# Editing a nanobody against a carboxymuconolactone decarboxylase-like protein

The target is a carboxymuconolactone decarboxylase-like domain-containing protein from Pseudomonadota.

Target sequence: MSDNSYWDAGYAHMVRMMGPEFAKAMEVNAGSGGFAADVGKMAVEFAFGAVWSRPGLELKHRSAVVIGALIASRQPDELRNHLRFGLNNGLSVEEIQEIIIQTLPYVGFPAVSSALGVAIEVLRERGLDGGMRSAEESGLL

Starting nanobody, numbered sequentially along the chain: EVQLVESGGGVVQPGGSLRLSCVASRIKVRNYVLAWYRQTPGNQRDWLATIITNGFIVYADSVKGRFTVSRDNAKNTVYLQMNSLRPEDTALYYCRDSYDGYWGQGTLVTVSS

A model of the two together, with the target as the first chain:
């Protein structure tokens, strides 16, 4: 049983950012004793509970930093999650575009092109893409 | 908006099996966290299982070992394979997306002699 405030704060962040079904899955996995269950526990307690909960930077700015890092490391699946988090943390469509553009001088066009594809899919899911409804109609997939 | 459509429910004898389907639109299931729930009349919806984007699946203790979740990305469908069914498994079964919280309309499973 976790009595520490890092777990509680981290779990709350996961619910807000990924939804209650994701948070429930991470809770069950963390308590399972299964392969690498401690990595899931550390994600809740350390990444979300300790790091994301720090007061010295607003959540949307934290999202911008993470989005940039994931574009640079070419991690499109995790980038998708963190674009969703960024919207939930208050990033606007314009801010997401500027974050992606800001990375261009440092990561190059192929990484940015990949990031744009992921971003358009996330924006489409939220109805923020100007009405595009399919990958075929978007021309980006 | 995300739309989820459940199907595959029906009447089955105790000990039988059914496979439920949750077909998604406007999203790719490989990119979404989806969960199965069930509800009996007069009760809250019970969580059964969650599948996350990397394919990892977590089950509620009440169904672990009897129910299996799988995902078919080509058909954009998540399945719930229910084995060794019991009368208490009689319920309306739902899928739900974790990000926006949309529910499907549900599919009825009845386990009776």

Every structure and outcome here is a computational prediction, and none has been checked by experiment.

## CDR1 and its neighbors

What happens when the nanobody takes R26W, V33L and V58F? R26 has no lasting target contact, V33 rests on target F22, and V58 lies against target A25 and V28. Computed binding drops sharply, and the mutant finds no reliable placement. Larger side chains at 33 and 58 may crowd the target helix, though no single edit can be blamed. The starting design remains the template for further edits.

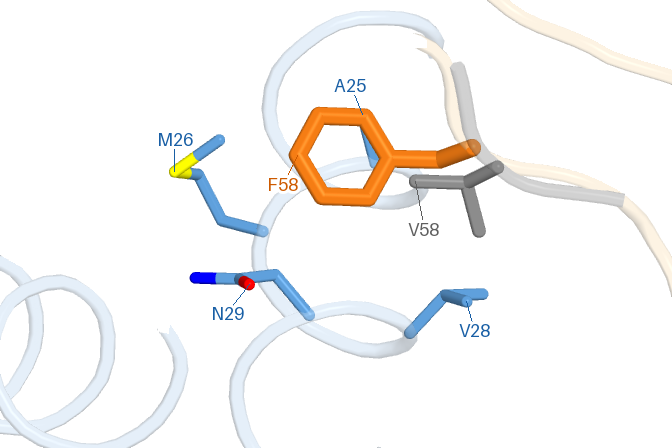
V58F beside target A25, M26, V28 and N29, with the old side chain gray, the new one orange and target residues blue. Only one of the repeated predictions is pictured each time, with dashes for its possible hydrogen bonds; the description keeps to bonds found in a majority of the models.

How do N31K, Y32I and S98D fare? N31 hydrogen-bonds to target R80 and, through backbone, to R84. Y32 touches target R84 and hydrogen-bonds to E125, while S98 bonds to the backbone of target M18, E21 and F22. This is a far poorer predicted binder, with no dependable pose. Charge repulsion is a plausible cause, since lysine would face target R80 and aspartate target E21.

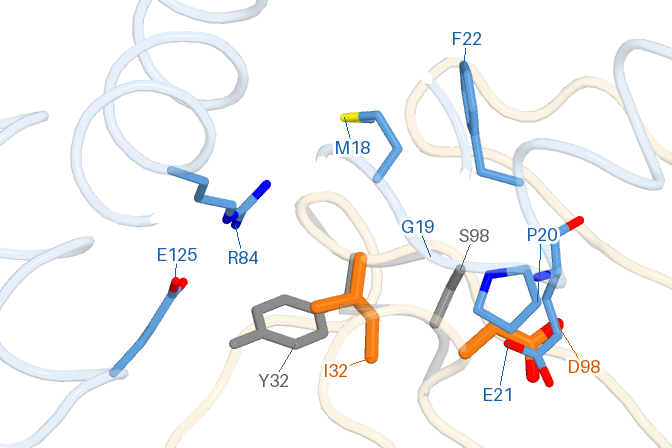
S98D and Y32I laid onto the template's pose, with target M18 to F22, R84 and E125.

Does I27V matter, given that I27 only grazes target E125? The edit is predicted to be harmless, but brings no gain. Valine settles against target E125, suggesting that this peripheral site tolerates a slightly smaller hydrophobic side chain. The template keeps I27.

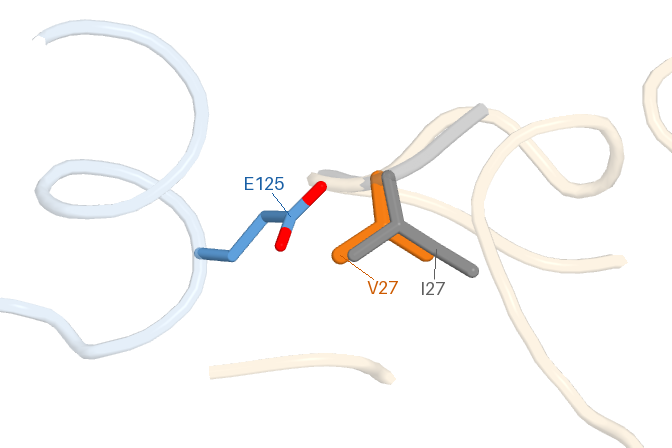
I27V next to target E125.

## The CDR2 face and position 99

What about N31H, V58S and Y99F together? N31 engages target R80 and R84, and V58 covers target A25 and V28. Y99 lies on target M18 and R84 and hydrogen-bonds to N81 and R84. Predicted binding is improved, and this mutant becomes the template.

S58 keeps valine's packing and adds a hydrogen bond to the backbone of target A25. H31 still lies on target R80 and keeps the backbone bond to R84, while F99 retains the ring's packing without tyrosine's hydrogen bonds. The new serine bond could explain the gain, but the edits are not separated.

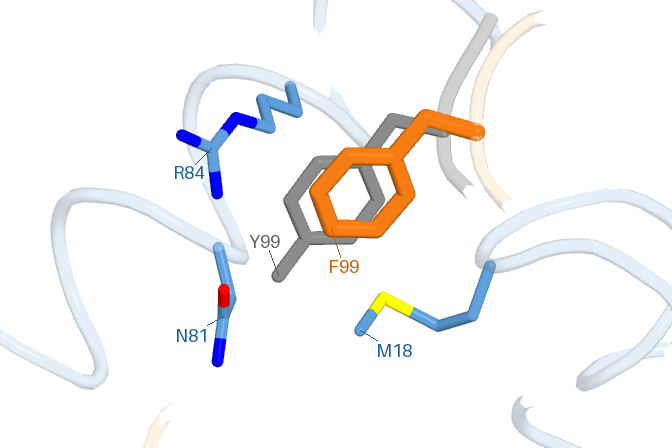
Y99F among target M18, N81 and R84.

Where do T50D, F56E and F99I lead? T50 bonds to the backbone of target E21 and touches E21 and A25. F56 leans on target N29, and F99 on target M18 and R84. Computed binding goes far down, and no convincing complex forms. An acid beside target E21 is probably unwelcome, and losing both aromatic rings may add to the cost.

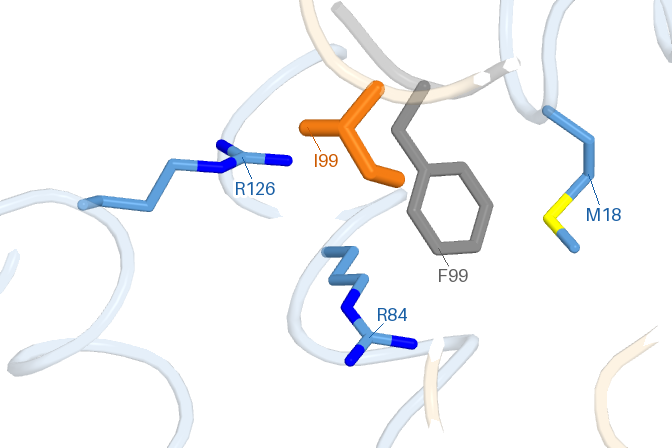
F99I laid onto the template's pose, with target M18, R84 and R126.

What does I52R do where isoleucine meets target F22? It is predicted to be harmful, so the template keeps I52. Arginine still touches target F22, and F99 gains contact with target F85. However, T50 stops packing on target E21, and S98 loses its bonds to the backbone of target G19 and E21. In this setting, the longer side chain seems to disturb nearby contacts.

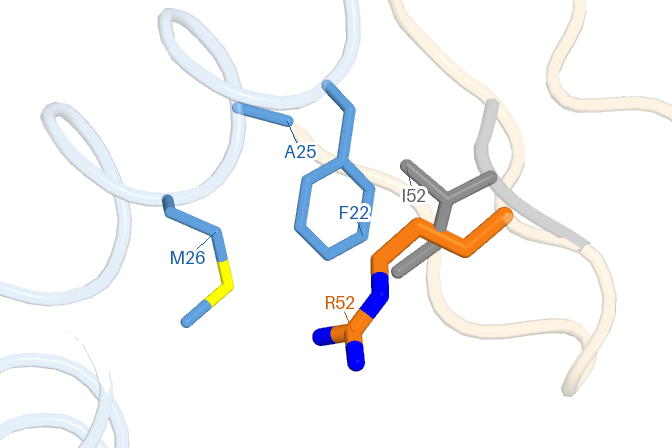
I52R with target F22, A25 and M26.

How does the template respond to R26N, S58I and F99M? R26 just brushes target E125, S58 bonds to the backbone of target A25, and F99 covers target M18 and R84. Predicted binding is reduced. N26 stays marginal, and M99 keeps the old contacts while also reaching target F85. I58 packs but has no hydroxyl for the backbone bond, and S98 lets go of target G19. The lost hydrogen bonds may outweigh the extra packing.

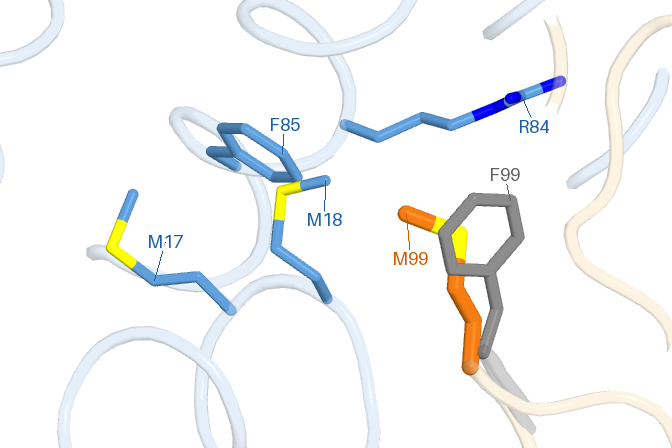
F99M with target M17, M18, R84 and F85.

What follows from T50F, at the threonine that sits on target E21 and A25 and bonds to the E21 backbone? The edit is predicted to be very harmful, leaving the nanobody without a trustworthy pose. Phenylalanine cannot make the hydroxyl's bond and is probably too large for a site so close to the helix.

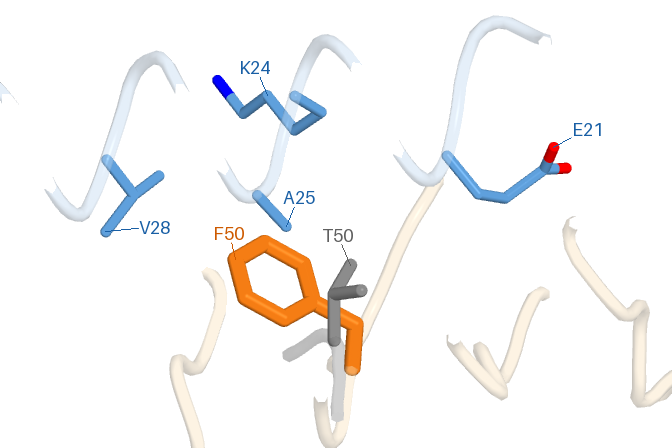
T50F with target E21, K24, A25 and V28.

And T53Q, where threonine makes only faint contact with target N81? Computed binding goes up, and Q53 joins the template. Glutamine hydrogen-bonds to target N81, probably because its longer side chain spans a gap that threonine cannot. Elsewhere, I27 now packs against target E125, and D100 forms a salt bridge with target R126.

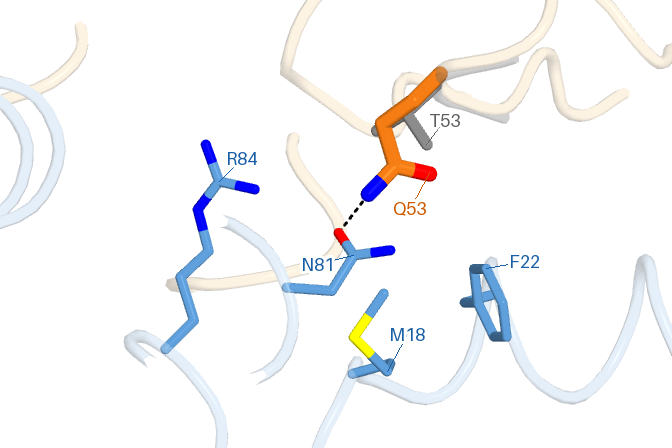
T53Q with target M18, F22, N81 and R84.

## CDR3 and the surrounding loops

What comes of I27Y, Q53I and S98D? I27 touches target E125, Q53 bonds to target N81, and S98 bonds to target E21 and the backbone around it. The result is a much poorer predicted binder whose placement is uncertain. Isoleucine cannot keep the bond to target N81, and aspartate again brings negative charge toward target E21. S98D is a recurring suspect, though it is not tested alone.

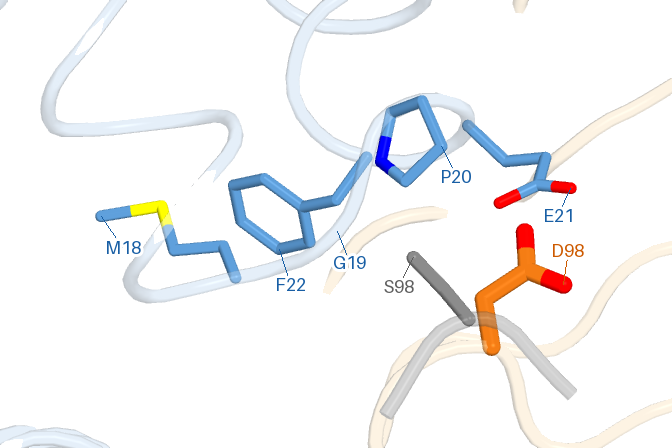
S98D beside target M18 to F22.

What if H31N, Q53T and F99Y restore three starting residues? H31 engages target R80 and R84, Q53 bonds to target N81, and F99 rests on target M18 and R84. Predicted binding is reduced. N31 makes the same contacts as histidine, but T53 hardly reaches target N81, and Y99 packs on target R84 without M18. Either loss could contribute.

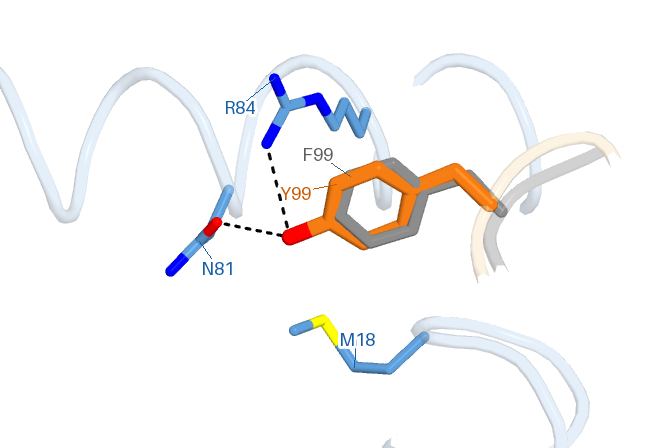
F99Y with target M18, N81 and R84.

How do R96E, F99V and D100N play out? R96 and D100 form salt bridges with target E21 and R126, respectively, and F99 lies on target M18 and R84. Computed binding falls steeply, and the nanobody shifts position. E96 now bonds to target S5, V99 touches target S53, and N100 has no stable partner. A35 and Y37 lose their packing and hydrogen bond to target E21, and I27 leaves target E125. Reversing the charge that faces target E21 likely helps displace the nanobody.

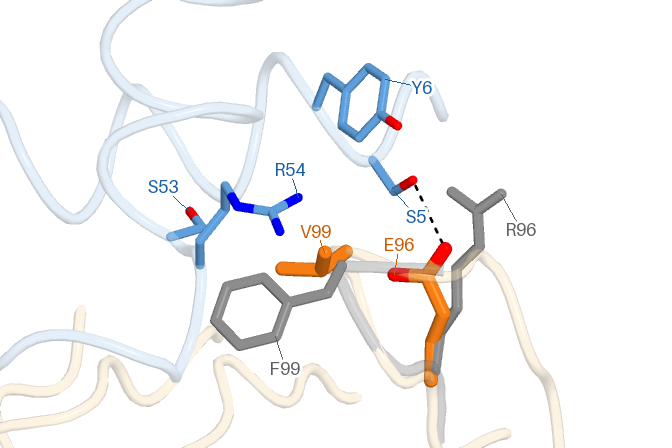
F99V and R96E with the template laid onto the new pose, near target S5, Y6, S53 and R54.

What is the effect of K28L, R96G and S98Y? K28 only skims target E121 and E125, while R96 pairs with target E21 and S98 bonds to E21 and the nearby backbone. The set is predicted to be strongly harmful, and no credible pose emerges. Glycine removes the salt bridge, and tyrosine probably cannot fit where serine does, so the grip on target E21 may suffer from both.

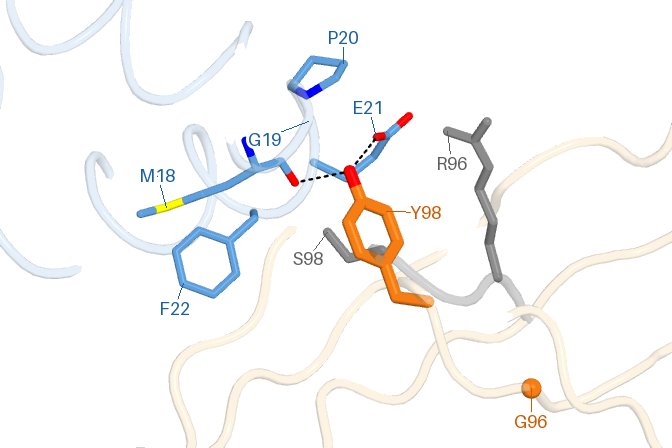
S98Y and R96G beside target M18 to F22.

## Around target R80, N81 and R84

What do H31N, Q53T and S58V do together? H31 hydrogen-bonds to target R80, Q53 to target N81, and S58 to the backbone of target A25. This mutant is a poorer predicted binder. All of those bonds disappear, although N31 and V58 still pack against the target, and the nanobody's R30 comes near the like-charged target R80. The pattern suggests that these polar contacts matter collectively.

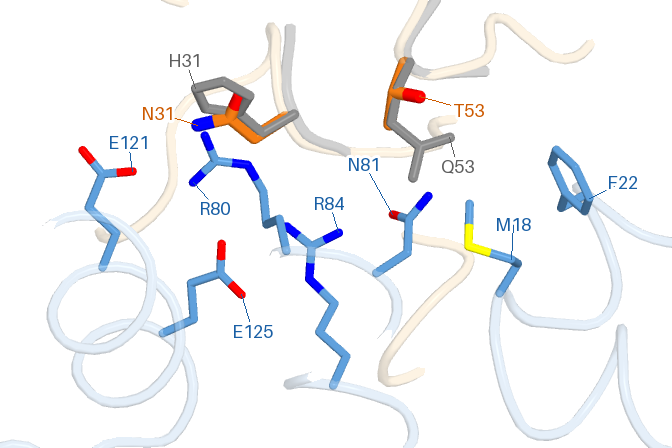
H31N and Q53T with target M18, F22, R80, N81, R84, E121 and E125.

How about I27V, Y32H and I52R? I27 and Y32 both rest on target E125, and I52 on target F22. Predicted binding is improved, and the mutant becomes the template. V27 and R52 keep the old contacts, while H32 adds hydrogen bonds to target R84 and E125. T50 loses its packing on target E21, and D100 its salt bridge with target R126.

On earlier templates, I27V alone changed little and I52R alone was unfavorable. That makes Y32H the likeliest source of the gain, perhaps because histidine can both donate and accept hydrogen bonds, but no mutant isolates it.

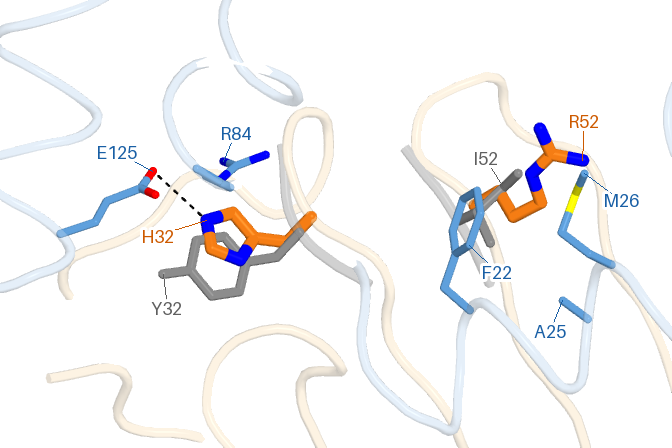
Y32H and I52R with target F22, A25, M26, R84 and E125.

## The whole interface

The best design carries I27V, N31H, Y32H, I52R, T53Q, V58S and Y99F. It is a far better predicted binder than the starting nanobody, with a confidently modelled interface.

Its sequence: EVQLVESGGGVVQPGGSLRLSCVASRVKVRHHVLAWYRQTPGNQRDWLATIRQNGFISYADSVKGRFTVSRDNAKNTVYLQMNSLRPEDTALYYCRDSFDGYWGQGTLVTVSS

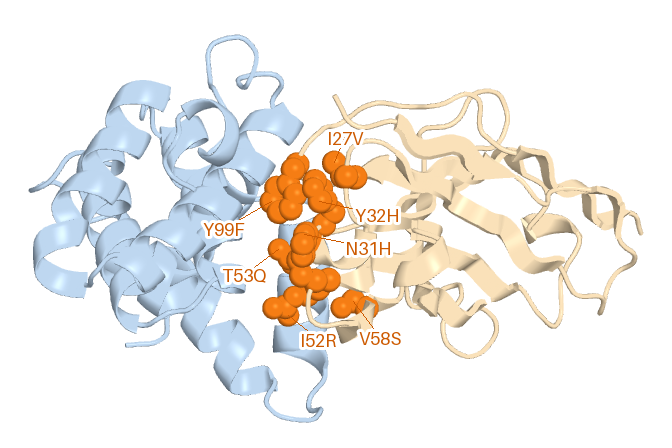
The final complex, with the target pale blue, the nanobody pale orange and side chains that differ from the start as orange spheres.

The predictions favor a binder that surrounds target E21, with a positive R96, a hydrogen-bonding Y37, and small hydroxyl side chains at T50 and S98 that reach the target backbone. Along the same helix, V33 and R52 cover target F22, W47 covers target K24 and V28, and F56 meets target N29. A small polar S58 appears to suit target A25.

Across the rest of the site, the models favor Q53 reaching target N81, most clearly among the gains because it is tested alone. The best design also sets histidines at 31 and 32 against target R80, R84 and E125, and an aromatic F99 on target M18 and R84. Position 27 accepts isoleucine or valine.

The predictions argue against a bulky ring at 50 and, on the evidence of combined edits, against acids at 50, 96 or 98, bulk at 98, and hydrophobic residues at 53 or 58. Arginine at 52 calls for caution, since it is unfavorable when introduced alone.